Interviewer: One phenylalanine on a strand of this target touches more of the starting binder than any other residue does. The target is a Nudix hydrolase domain-containing protein from leotiomyceta, and the binder is a 64-residue minibinder.
Target: MGYLTYESDSSVADFAVSKQEYLTSRPEVSFGYIATSSLVFDTKAASEHRILLLQRAETDDDAGKWEPPGGACDDWDKTILGAAARELREEASLDAKWIGGPVDRPHFFALEDGKRVCQFNFLVCVDMSNQAVKLSPDEHQRFVWATEDEVKSGEVGGIDIEFTRDEVQRTVLAAFHHARNIHV
Starting binder: MRFEEDLPIESLRDLWYLLYIISSPEYKNASKEERREILEELERELEESPDPEYFRKVIRELMR
That phenylalanine is F108. What surrounds it?

Designer: Target residues R105 and P106 lie on one side, and F109, A110 and R116 are also close. S30, F31 and F120 complete the greasy part, while S25, R26 and E28 form a more polar edge. The binder's first helix covers most of this, and its second helix reaches the edge. The structures and the verdicts on them are all computed; they express predicted interface quality, and no experiment stands behind them.

Interviewer: The first round combines E4Y, in the loop before helix 1, with W16Y on that helix. What happens?

Designer: The pair is predicted to be strongly deleterious, so the starting design stays the reference. W16 packs on the target's S30, F108, F109 and R116, while E4 only grazes R116. With both mutations, the model no longer settles on a binding pose. Tyrosine offers less surface than tryptophan, which may contribute, but E4Y can't be excluded.

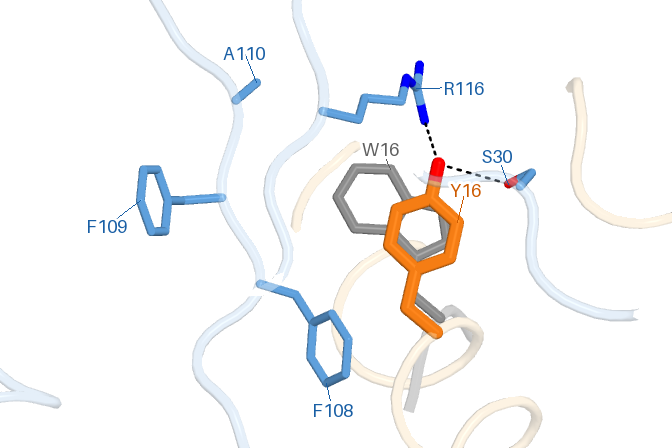
Close-up of W16Y near target residues S30, F108, F109 and R116, with the old side chain gray, the new one orange and the target blue. Dashes in these pictures mark polar contacts in a single prediction; the discussion ignores those that don't recur across predictions.

Interviewer: Next, W16D and Y20W, both on helix 1. One removes an aromatic and the other enlarges one.

Designer: Together they are favored by the calculation, and the double mutant becomes the reference. D16 gives up the packing on F109 but keeps F108, and adds an H-bond to S30 and a salt bridge with R116. W20 keeps Y20's packing on P106, F108 and F120, and adds F31 and an H-bond to the target's Y22. A plausible reason is that an acid suits the arginine while a larger aromatic suits the greasy patch. The round doesn't separate the two contributions.

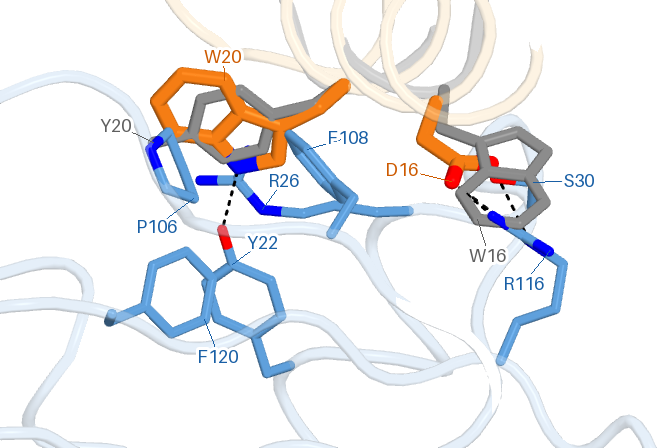
Close-up of W16D and Y20W, with target residues Y22, S30, P106, F108, R116 and F120 among those drawn.

Interviewer: Now L19A and S23V, further along the same helix, on the side facing E28.

Designer: Deleterious, by the prediction, so the reference holds. L19 has only slight contact with E28 and S30, and A19 has none that lasts. V23 stays on E28 and gains V29, but loses S23's packing on R26. K28 also drops its H-bond to the backbone of S25, though P25 now packs on R26. Valine lacks serine's hydroxyl, perhaps a poor trade beside charged residues.

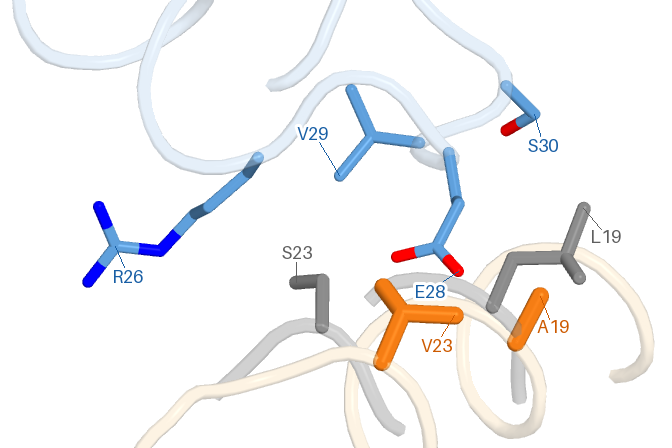
Close-up of L19A and S23V near target residues R26, E28, V29 and S30.

Interviewer: Y17I comes with P25T. Y17 lies over R105, P106 and F108, and P25 starts helix 2.

Designer: The calculation disfavors this pair, and the reference is unchanged. I17 keeps R105 and F108 but loses P106. The binder's D14 gives up its salt bridge with R105, and E45 forms one instead. Position 25 grazes the target's D14 and R26 either way. Losing the aromatic ring is the likelier cause, though P25T was never tested alone.

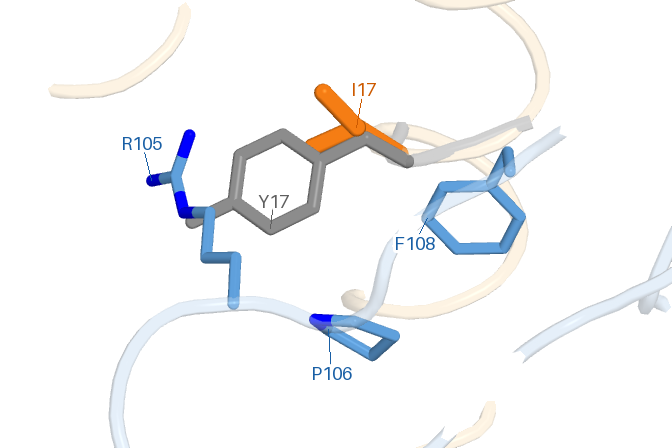
Close-up of Y17I near target residues R105, P106 and F108.

Interviewer: What about Y17L, this time with D16Q?

Designer: This too is predicted to be deleterious, and the reference stays. Q16 still packs on F108 but loses both the H-bond to S30 and the salt bridge with R116. Glutamine has no charge to offer that arginine, a likely cost. L17 behaves as I17 did, losing P106, while E45 again replaces D14 as the partner of R105. The blame can't be divided.

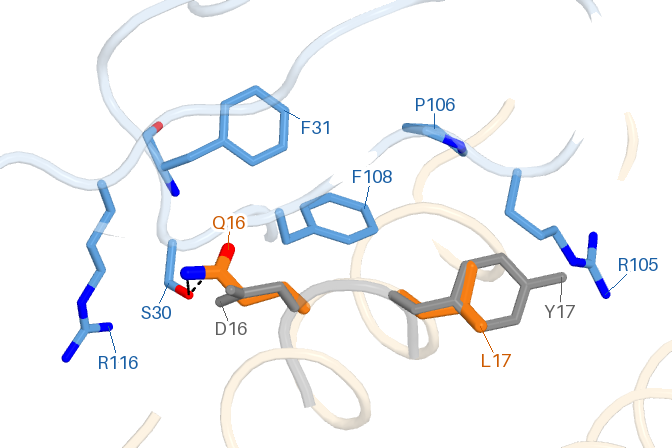
Close-up of D16Q and Y17L, with target residues S30, R105, P106, F108 and R116 among those drawn.

Interviewer: I22L and L46F sit at the margins, one late in helix 1 and the other in helix 3.

Designer: Neutral, so the reference carries on. Position 22 grazes E28 before and after, and L46's slight contact with R105 disappears. Both swaps keep a hydrophobic side chain where little touches the target, which may be why so little changes.

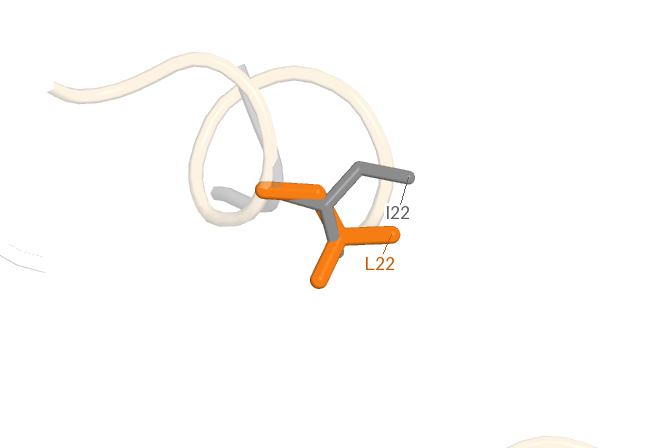
Close-up of I22L, where no target residue is close enough to be drawn.

Interviewer: L12Q and K28V look bolder. K28, on helix 2, holds a salt bridge with E28 and an H-bond to the backbone of S25.

Designer: Even so, the prediction is neutral, and the reference remains. V28 has no steady contact with the target, so both of K28's polar links vanish. S23 also loses R26, while P25 gains it. Q12 grazes R116 just as L12 did. The contacts don't explain why losing so much costs so little.

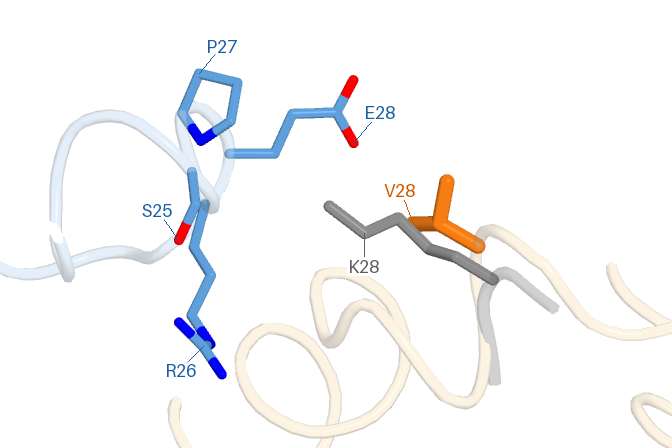
Close-up of K28V near target residues S25, R26, P27 and E28.

Interviewer: Then S23I with K28R, at the same polar edge.

Designer: Strongly deleterious is the verdict, and the reference stands. I23 moves from R26 to V29 while keeping E28. R28 keeps the salt bridge with E28 but not the H-bond to the backbone of S25. R13 gains a salt bridge with the target's D166, and P25 packs on R26, yet neither rescues the design. A bulky hydrocarbon beside charged residues may be part of the problem, though K28R shares the suspicion.

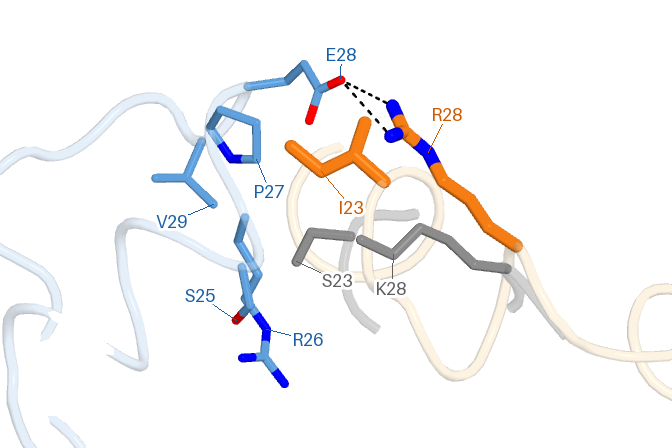
Close-up of S23I and K28R near target residues S25, R26, P27, E28 and V29.

Interviewer: Y17A and L19W shrink one helix 1 side chain and enlarge another.

Designer: The calculation strongly disfavors them together, and the reference is kept. No dependable pose emerges, so there are no new contacts to read. Alanine removes the whole ring that covers R105, P106 and F108, a probable loss, but the bulk of W19 could matter as much.

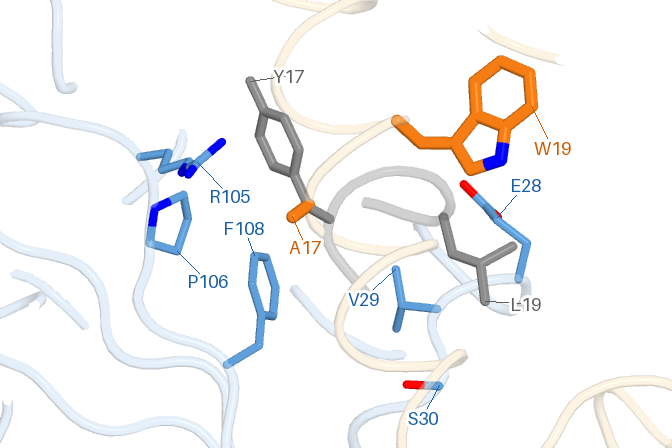
Close-up of Y17A and L19W, with target residues E28, S30, R105, P106 and F108 among those drawn.

Interviewer: L12R and R13Y are neighbors on helix 1. Does moving the arginine along by one help?

Designer: It is predicted to be deleterious, leaving the reference in place. R12 packs on S30, and Y13 packs on F108 and F109 with an H-bond to the backbone of A110. But the whole pose shifts: D16 turns to S30 and F31 and loses its salt bridge with R116, D14 loses R105, and Y17 loses P106. The new contacts may simply cost too many charge pairs.

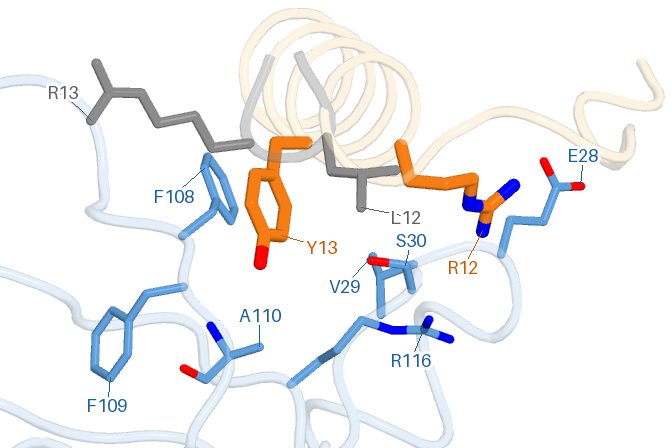
Close-up of L12R and R13Y, with target residues S30, F108, F109, A110 and R116 among those drawn.

Interviewer: D14F and D16E alter both acids of helix 1.

Designer: Deleterious again by the model, with no change of reference. E16 reproduces every contact of D16: S30, F108 and the salt bridge with R116. F14 only grazes R105, where D14 had a salt bridge, although E45 forms one. A greasy ring beside an arginine is the likelier fault, but the longer acid at 16 isn't cleared.

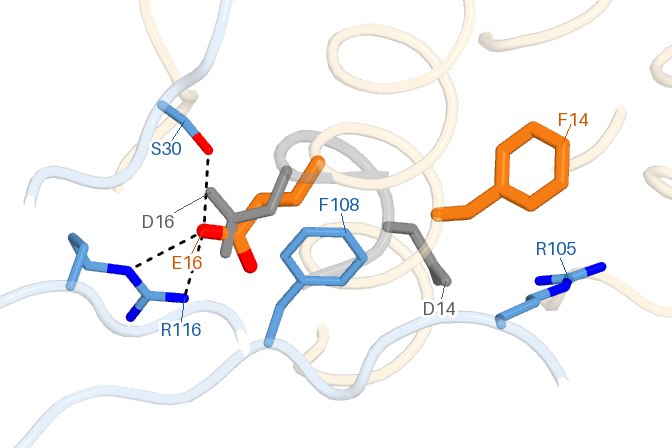
Close-up of D14F and D16E near target residues S30, R105, F108 and R116.

Interviewer: K28R returns, now with L19M.

Designer: The pair is disfavored by the calculation, and the reference persists. M19 grazes E28 and S30 exactly as L19 did. R28 has only slight contact with S25, R26 and E28, losing the H-bond and the salt bridge, and Y17 loses P106. Arginine keeps the positive charge, but its larger head group may fit less well here.

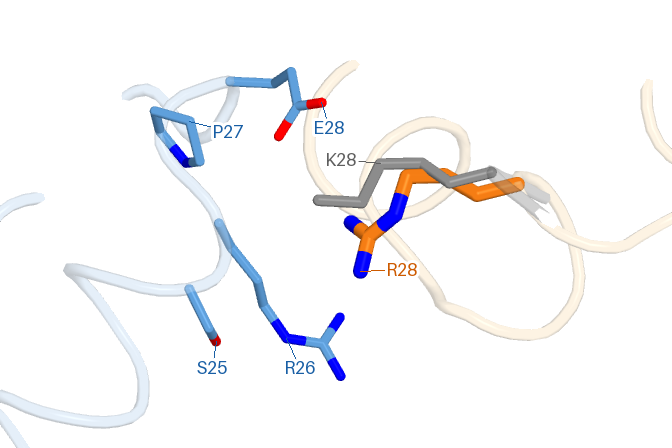
Close-up of K28R near target residues S25, R26, P27 and E28.

Interviewer: And I22A with L46Y, back at the margins?

Designer: Predicted deleterious, so the reference is retained. Both positions keep the same slight contacts, with E28 and R105 respectively, and R13 even gains a salt bridge with D166. The contacts don't account for the result. Alanine does carry less hydrophobic bulk than isoleucine, which is only a possible reason.

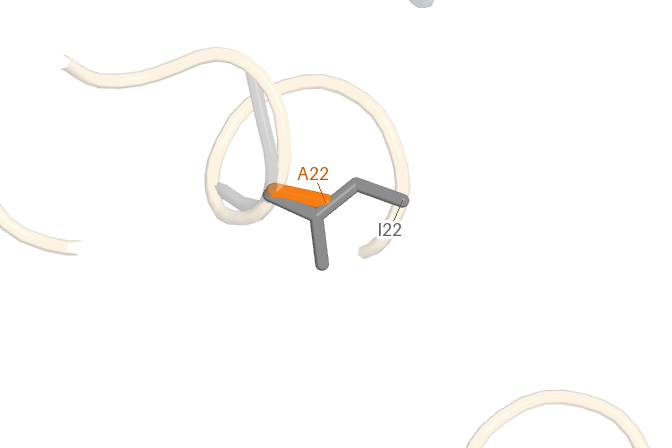
Close-up of I22A, where no target residue is close enough to be drawn.

Interviewer: D14E keeps the acid, and S23T keeps the hydroxyl. Do they matter?

Designer: They come out neutral, and the reference is unaltered. E14 loses R105 altogether. T23 H-bonds to R26 and still packs on E28. Elsewhere, W20's backbone H-bonds to R26, P25 packs on R26, and R13 pairs with D166, while K28 loses its H-bond to S25. Threonine's retained hydroxyl may help to balance the losses.

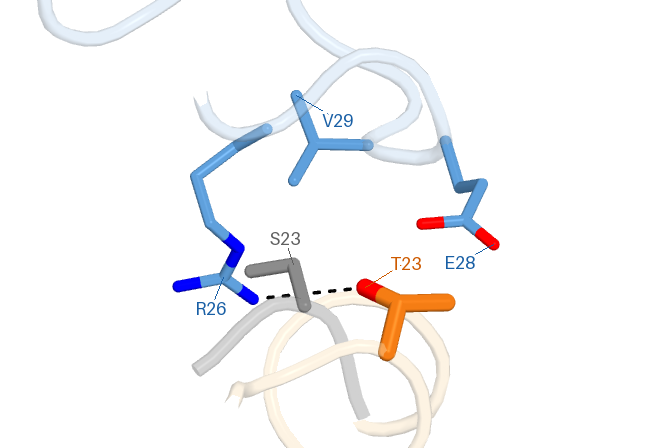
Close-up of S23T near target residues R26, E28 and V29.

Interviewer: P25F and K28Y put two aromatics on helix 2.

Designer: That is predicted to be deleterious, and the reference survives. Y28 has no steady contact, F25 merely grazes R26, and S23 loses both R26 and E28. Losing lysine's charge can't be the full story, since K28V came out neutral in its pair. The bulk of two rings may disturb this edge.

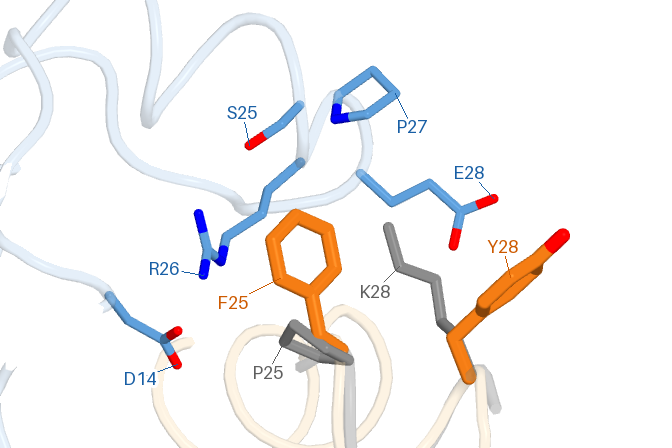
Close-up of P25F and K28Y, with target residues D14, S25, R26 and E28 among those drawn.

Interviewer: W20Y restores the original residue at 20, alongside L46F.

Designer: The calculation disfavors it, and W20 stays in the reference. Y20 keeps P106, F108 and F120 but loses F31 and the H-bond to Y22. L46F was neutral when paired with I22L, so suspicion falls on W20Y. Tyrosine's smaller aromatic surface is a reasonable explanation.

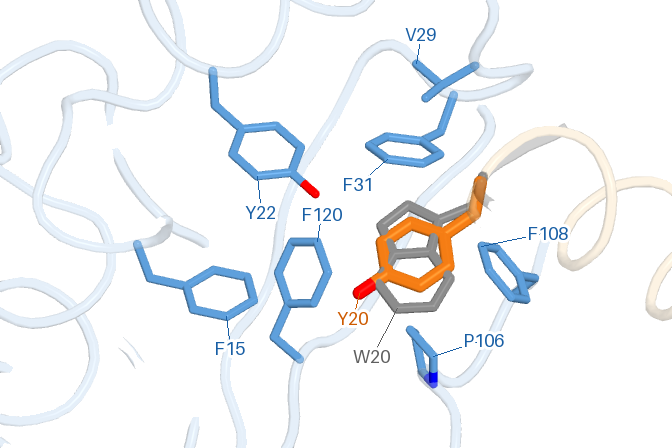
Close-up of W20Y, with target residues Y22, F31, P106, F108 and F120 among those drawn.

Interviewer: L12F and D14N: can the charge at 14 go?

Designer: Apparently at no predicted cost: the pair is neutral, and the reference remains. N14 replaces the salt bridge with an H-bond to R105, and F12 loses L12's slight contact with R116. Asparagine stays polar, which may be enough beside this arginine.

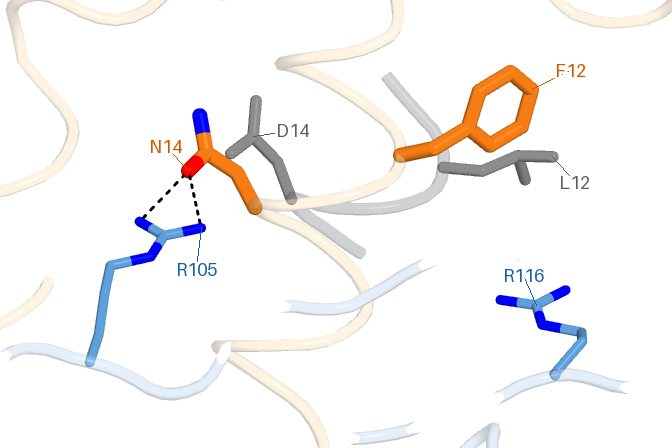
Close-up of D14N and L12F near target residues R105 and R116.

Interviewer: Finally for helix 1, R13N and L19R. One removes a positive charge, and the other adds one.

Designer: The two are predicted to be beneficial together, and they join D16 and W20 in a new reference. R13 only grazed R105, F108 and E167. N13 packs on F108, H-bonds to its backbone and H-bonds to R116. R19 gains an H-bond to S30, and D16 now packs on R116 too. Y17 loses P106, evidently a tolerable loss here. Removing a positive charge near target arginines may help, but the credit is shared.

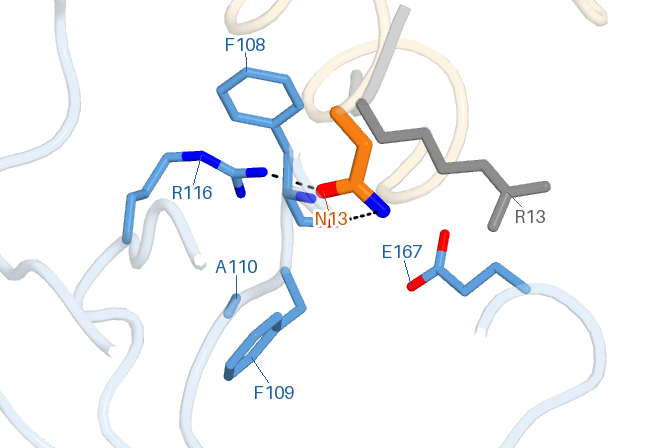
Close-up of R13N, with target residues F108, F109, A110, R116 and E167 drawn.

Interviewer: Which design finishes on top?

Designer: That last reference, with R13N, W16D, L19R and Y20W. It is predicted to be far better than the start.
Final binder: MRFEEDLPIESLNDLDYLRWIISSPEYKNASKEERREILEELERELEESPDPEYFRKVIRELMR

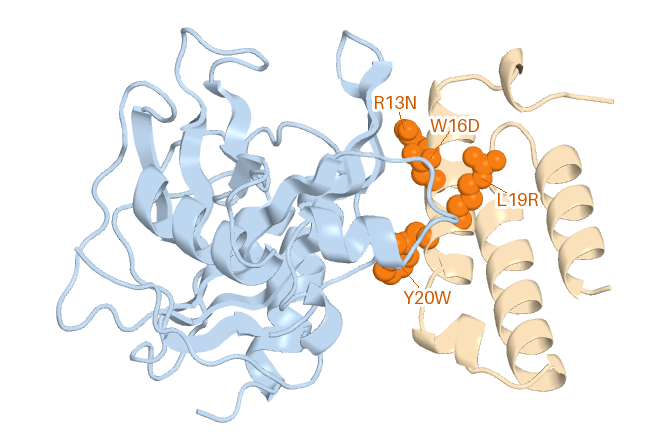
The whole final complex, target pale blue and binder pale orange, with the side chains that differ from the start as orange spheres.

Interviewer: So what does this target want from a binder?

Designer: The predictions favor a large aromatic at 20, ideally tryptophan, over P106, F108, F120 and F31. They favor aspartate at 16, facing S30 and R116; glutamine and glutamate both sat in disfavored pairs. Tyrosine is the safe choice at 17, since isoleucine, leucine and alanine all came in losing pairs. At 13 and 19, asparagine and arginine work as a pair, with neither proven alone. Position 14 seems to need only a polar side chain, and 23 a small one with a hydroxyl, since valine and isoleucine fared badly in company. Lysine at 28 makes good contacts but isn't clearly essential; arginine and tyrosine there appeared only in disfavored pairs. What to avoid, then, is greasy bulk beside R26 and E28, and trading away the partners of R116 or the aromatic cover on F108.